# Side-chain changes in a minibinder against a DUF3303 domain

A tryptophan sits on a target strand whose backbone is open to pairing with a partner, next to a helical surface of mixed polar and nonpolar residues. The target is a DUF3303 domain-containing protein from the Terrabacteria group, and the partner is an 86-residue minibinder. All structures and effects on binding described here are computed by a predictive model, not measured.

Target sequence: MLWYCRFRWHENTRAEDVRRRVLEQHEAGTNKPDKIRGWYNLAGGGSGFLLVDTDDPHELTDLLQPYMDLVSWDVHAIYELRYQQMIDEFRQQLQATA

Starting binder: SSDYEIVIKVSKDLLRDREFMDRLFSILRKFVKENLGNDDLEYFYVSFVSESNGDDPDYYLIFYISTSSEELVERLEEALNALVSS

The binder's second strand pairs with the target's Trp73 and Val75, while its second helix lies across the target's Pro57, Thr61 and Trp3. Each trial changes the current lead, initially the starting binder, and is compared with it.

## 1. R29Y and Y45W

With R29Y and Y45W, the binder likely ranks above the starting design in predicted binding. On the second helix, Arg29 packs against the target's Trp3 and Pro57 and hydrogen-bonds to the Asp55 backbone. Tyr29 trades that bond for added packing on Met1 and Asp55. On the second strand, Trp45 keeps the contact with target His76 and extends to Asp74. Broader aromatic coverage may explain the gain, and both changes enter the current lead.

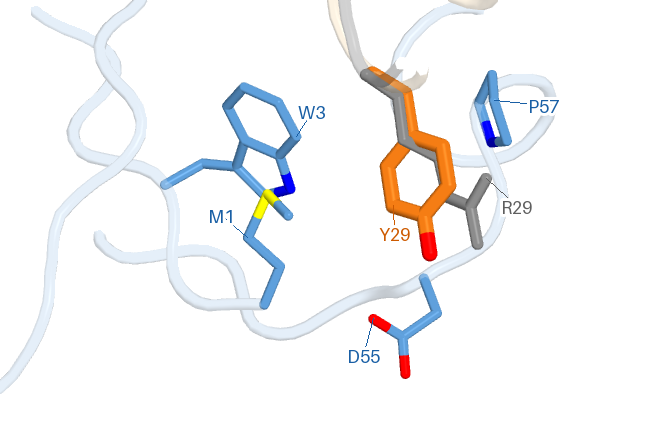
R29Y beside target Met1, Trp3, Asp55 and Pro57, with the old side chain gray, the new one orange and target residues blue. Only one of the repeated predictions is pictured each time, with dashes for its possible hydrogen bonds; the discussion ignores those that don't recur across predictions.

## 2. F25V and S26T

All told, the F25V and S26T variant is predicted to bind much more weakly. Binder Phe25 rests on the target's Pro57, Leu60, Thr61 and Leu64, and the shorter valine no longer reaches Leu64. Thr26 only grazes Pro57, where serine packs. The nonpolar patch is probably underfilled, and the current lead stays.

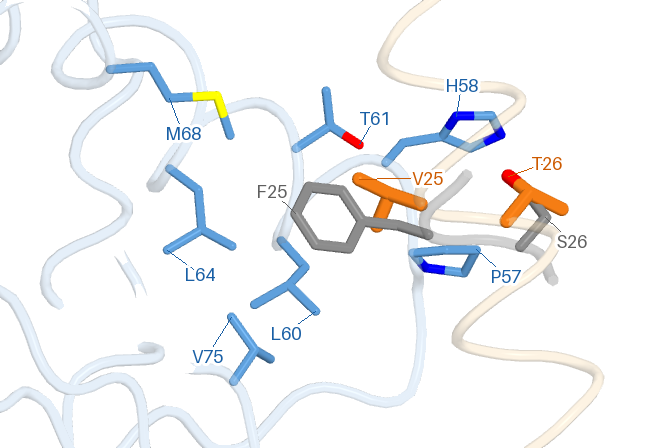
F25V and S26T near target Pro57, Leu60, Thr61 and Leu64.

## 3. M21L, Y29N and W45L

The combination of M21L, Y29N and W45L is probably far looser than the current lead, according to the model. Leu21 adds target Met68 to methionine's contacts, and Leu45 keeps those of tryptophan. Asn29, however, retains only Trp3 and gives up Met1, Asp55 and Pro57. Losing that ring is a plausible cause, although the trial does not isolate it.

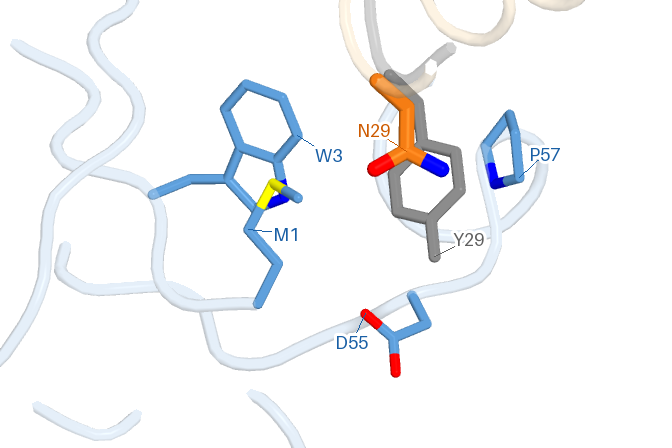
Y29N with target Met1, Trp3, Asp55 and Pro57.

## 4. L15A, R16T and K33F

L15A, R16T and K33F together give a predicted binder that is much worse. In the first helix, the backbone hydrogen bond from Leu15 to target Gln65 disappears with alanine, and Thr16 brushes Gln65 much as arginine does. Phe33 packs on target Met1, which lysine hardly reaches. These modest shifts do not readily explain so large a drop.

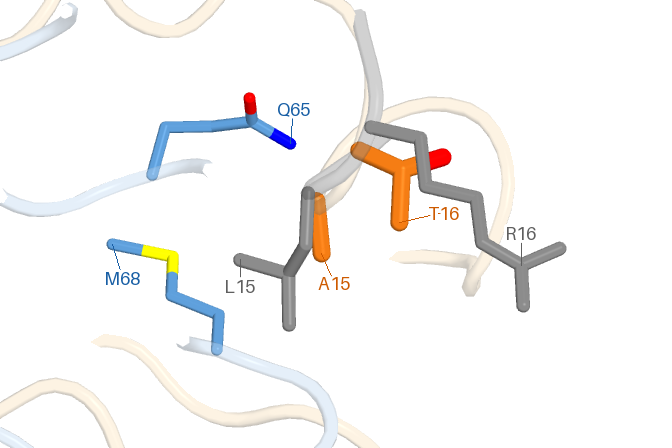
L15A and R16T beside target Gln65 and Met68.

## 5. F48E and S50A

The F48E and S50A variant engages the target far less strongly in the prediction, and the model cannot place it reliably. In the current lead, Phe48 packs on the target's Met68, Trp73 and Val75, while Ser50 hydrogen-bonds to His10. Alanine lacks that hydroxyl, and glutamate would put a charge on a nonpolar surface, probably the greater cost.

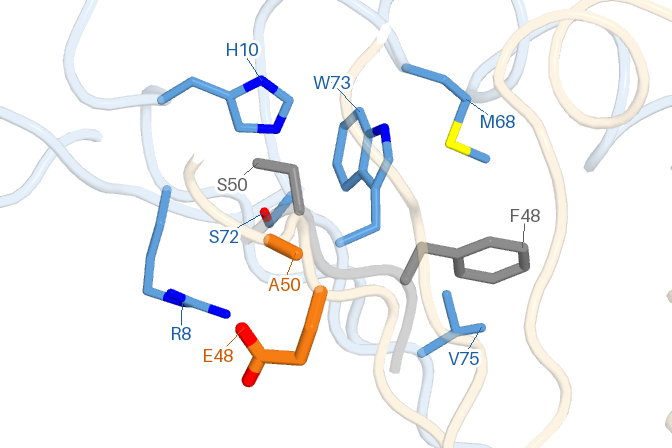
F48E and S50A overlaid on the current lead's pose, near target His10, Met68, Trp73 and Val75.

## 6. V32M and V49S

Under V32M and V49S, predicted affinity goes down. Met32, on the second helix, keeps valine's packing on target Met1 and Ala77 and adds Trp3. Ser49 still skims target Ser72 but loses valine's faint contact with Arg8. The contacts leave the decline unexplained, and the current lead stands.

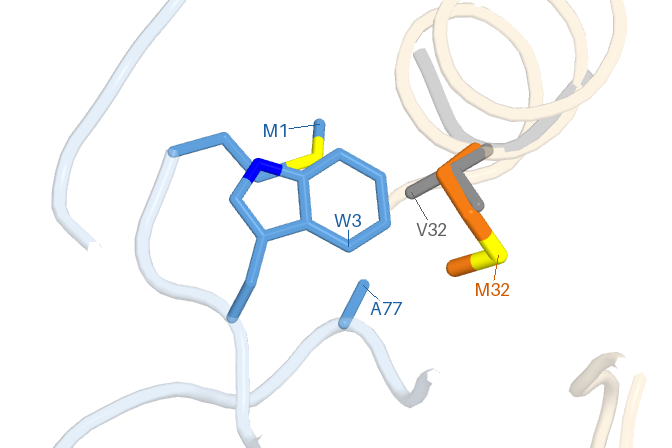
V32M against target Met1, Trp3 and Ala77.

## 7. D22E and S47D

With D22E and S47D, the binder likely ranks far below the current lead in predicted binding. Asp22 hydrogen-bonds to the target's His58 and Thr61, whereas the longer glutamate only packs against them. Asp47 gains a salt bridge to target Arg8, but replaces serine's hydrogen bond to Asp74 with a close approach of like charges. Both the lost bonds and the repulsion may contribute.

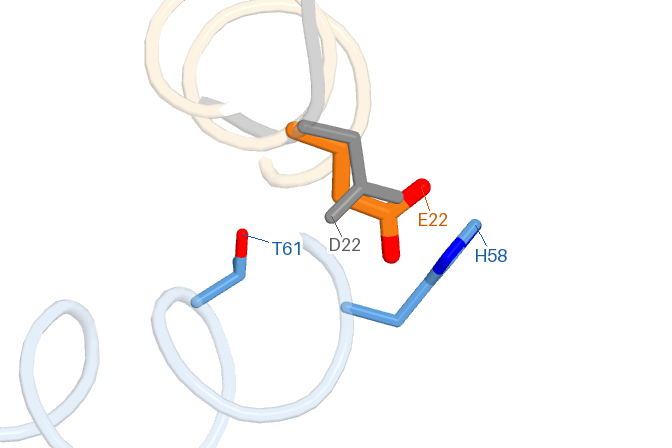
D22E beside target His58 and Thr61.

## 8. F25W, L28D and S50F

All told, the F25W, L28D and S50F variant is expected to bind much more weakly, and its placement on the target is uncertain. Tryptophan may crowd the patch that Phe25 occupies. Aspartate brings charge to where Leu28 packs on target Trp3 and Val75, and Phe50 cannot make serine's side-chain hydrogen bond to target His10. Any of these could unseat the binder.

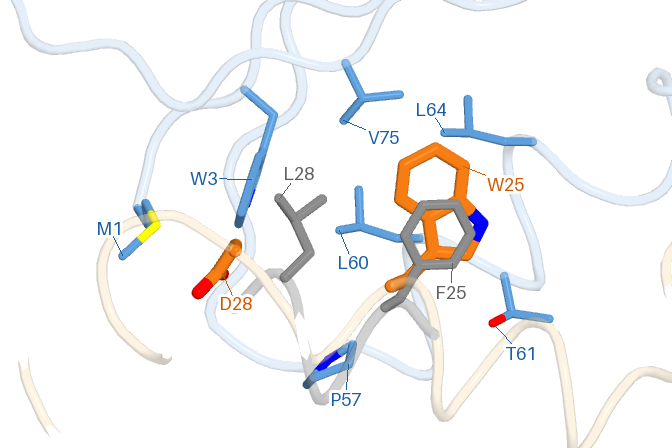
F25W and L28D overlaid on the current lead's pose, near target Trp3, Pro57, Leu60, Leu64 and Val75.

## 9. W45K and F48L

The pairing of W45K and F48L is probably much looser than the current lead in the model. Lys45 still lies on target Asp74 and His76. Leu48 preserves the backbone pairing with Trp73 and packs on it and Met68, but misses Val75, as does binder Leu28 now. Nonpolar character alone may be insufficient at position 48.

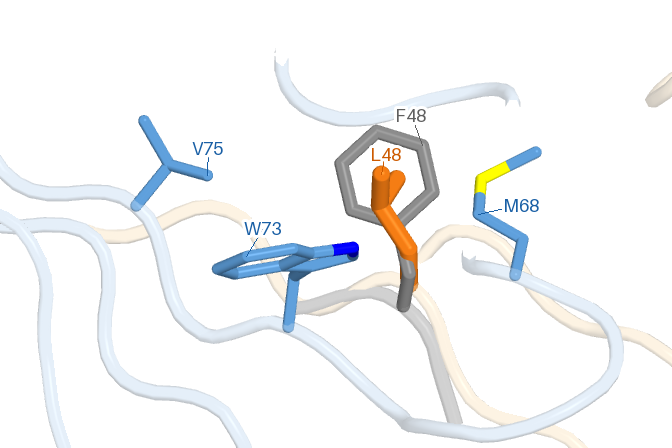
F48L with target Met68, Trp73 and Val75.

## 10. D22Q, S26I and F48W

D22Q, S26I and F48W together make for a much worse predicted binder. Gln22 keeps side-chain hydrogen bonds to target His58 and Thr61 but loses the backbone bond to Thr61. Ile26 stays on target Pro57, while binder Phe25 leaves it. Trp48 gains a backbone bond to target Ser72 yet stops packing on Trp73. The bulkier residues may shift the binder's seating.

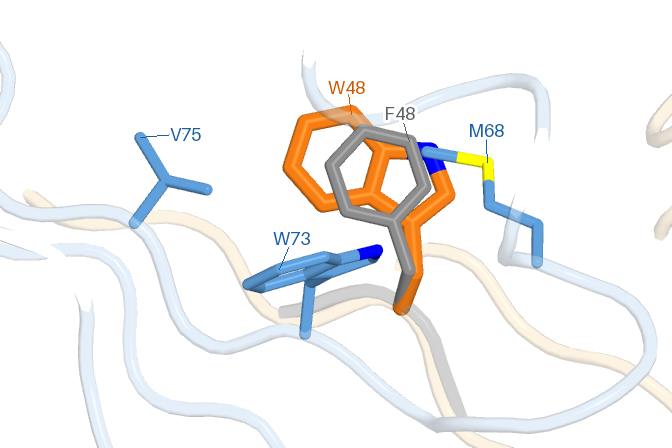
F48W among target Met68, Trp73 and Val75.

## 11. R16L, F25Q and F48L

The R16L, F25Q and F48L variant is predicted to engage the target far less strongly, with no dependable bound arrangement. Arg16 has little contact to lose, only a light touch on target Gln65. Removing both phenylalanine rings, and substituting a polar amide beside target Leu60 and Leu64, is the likelier cause.

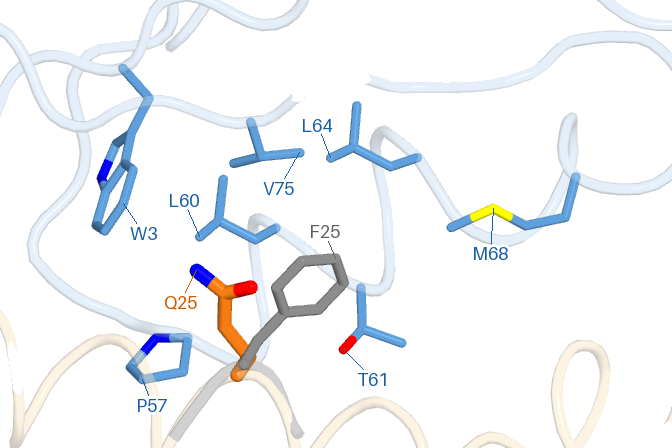
F25Q overlaid on the current lead's pose, near target Pro57, Leu60, Thr61 and Leu64.

## 12. R18W, S26E and F48W

Under R18W, S26E and F48W, computed affinity falls sharply. At the start of the second helix, Trp18 replaces arginine's salt bridge to target Asp62 with a hydrogen bond and packing on Thr61. Glu26 adds target His58 to the Pro57 contact. Trp48 this time keeps Trp73 but misses Val75, so in neither trial does it reproduce phenylalanine's fit.

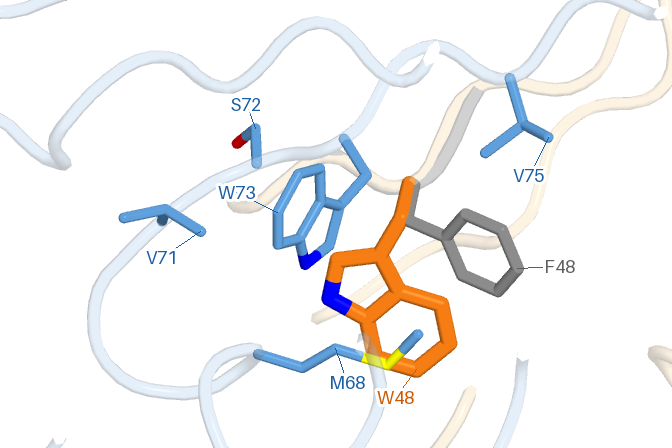
F48W near target Met68, Ser72, Trp73 and Val75.

## 13. R18M and F48K

With R18M and F48K, the binder likely ranks well below the current lead, by a large predicted margin. Met18 packs on target Thr61 and Gln65 but cannot form the salt bridge to Asp62. Lys48 keeps the backbone pairing with Trp73 and none of phenylalanine's packing, and binder Leu28 leaves Trp3 and Val75. Strand pairing apparently needs side-chain support.

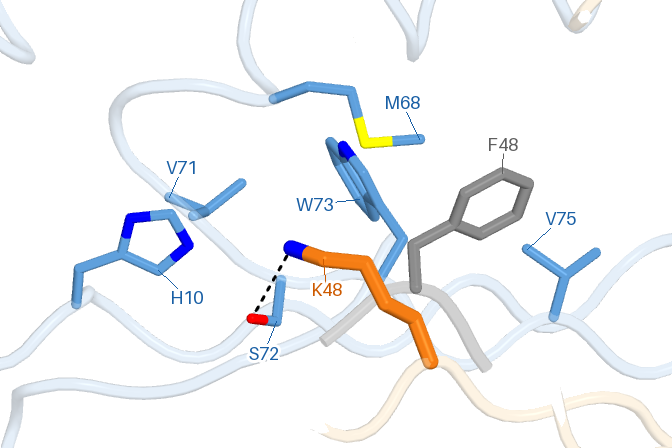
F48K near target Met68, Trp73 and Val75.

## 14. L28S and F48A

All told, the L28S and F48A variant binds far more weakly in the prediction. Ser28 makes no lasting contact where leucine covers target Trp3 and Val75. Ala48 only skims Met68, Ser72 and Trp73, and its backbone pairing is lost. Binder Phe25 exchanges target Pro57 for Val75, perhaps settling into the vacated space.

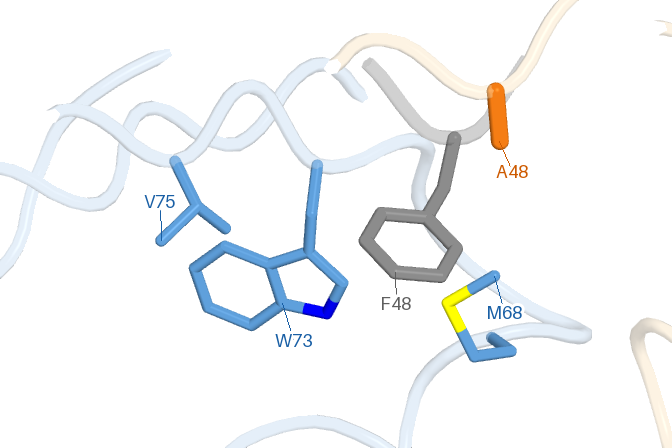
F48A with target Met68, Trp73 and Val75.

## 15. R18A, S26Q and V46Q

The set of R18A, S26Q and V46Q is probably far looser than the current lead, as modelled. Ala18 forfeits the salt bridge to target Asp62, while Gln26 stays on Pro57. Gln46 maintains the backbone pairing with target Val75 but loses valine's packing on it. The missing charge and a polar group beside a nonpolar residue are both possible causes.

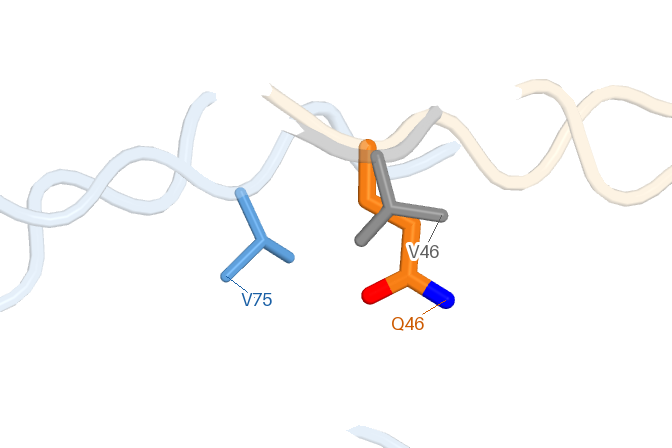
V46Q opposite target Val75.

## 16. R18K, S50G and P57I

R18K, S50G and P57I together give a better predicted binder. Lys18 retains the salt bridge to target Asp62 and adds packing on Thr61. Gly50 gives up target His10 but forms a backbone hydrogen bond to Ser72. On the binder's third strand, Ile57 takes over the packing on His10, where proline makes no steady contact, and Tyr59 now meets target Asp69. The changes may complement one another, and all join the current lead.

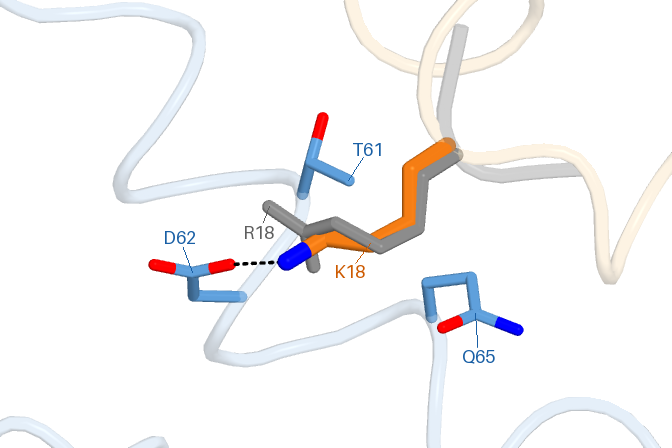
R18K beside target Thr61, Asp62 and Gln65.

## 17. R16N, V46L and S52V

The R16N, V46L and S52V variant is predicted to engage the target more strongly than the current lead does. Asn16 turns arginine's glancing contact with target Gln65 into a hydrogen bond. Leu46 preserves the backbone pairing with Val75. Val52 packs on the target's loop residues Glu11 and Asn12, which serine scarcely reaches. These firmer peripheral contacts may account for the gain, and all three changes are kept.

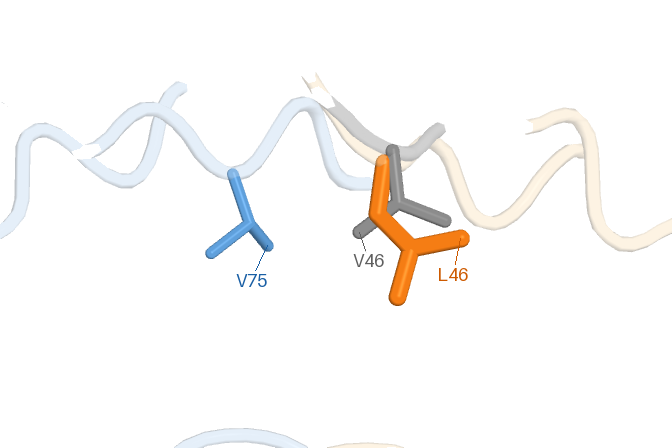
V46L opposite target Val75.

## The resulting design

The best design overall is that of trial 17, which carries R16N, R18K, R29Y, Y45W, V46L, S50G, S52V and P57I. Its predicted binding is far better than the starting binder's, and its interface is modelled with confidence.

Final binder: SSDYEIVIKVSKDLLNDKEFMDRLFSILYKFVKENLGNDDLEYFWLSFVGEVNGDDIDYYLIFYISTSSEELVERLEEALNALVSS

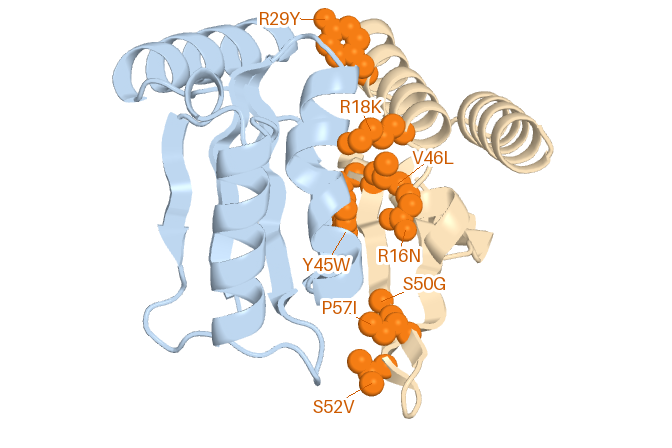
The final complex, with the target pale blue, the binder pale orange and side chains that differ from the start shown as orange spheres.

## What this target wants

Because every trial combines changes, preferences at single positions are inferences. The predictions favor a binder strand paired through positions 46 and 48 with the target's Val75 and Trp73, supported by a nonpolar core. Binder Phe48 covers target Met68, Trp73 and Val75, Phe25 covers the patch from Pro57 to Leu64, and Leu28 rests on Trp3. Every variant replacing either phenylalanine is predicted to bind much more weakly, whether the substitute is smaller, larger or polar.

Around this core, the predictions favor a positive charge at binder position 18 for target Asp62, aspartate at 22 for His58 and Thr61, and serine at 47 for Asp74. Aromatic rings suit binder positions 29 and 45, by the target's Met1 and His76. At the edges, the preferred design has Asn16 for target Gln65, Gly50 with Ile57 by Ser72 and His10, and Val52 by Glu11 and Asn12. The predictions discourage charged or polar groups in the core, larger side chains at binder position 26, and an acidic residue facing the target's Asp74.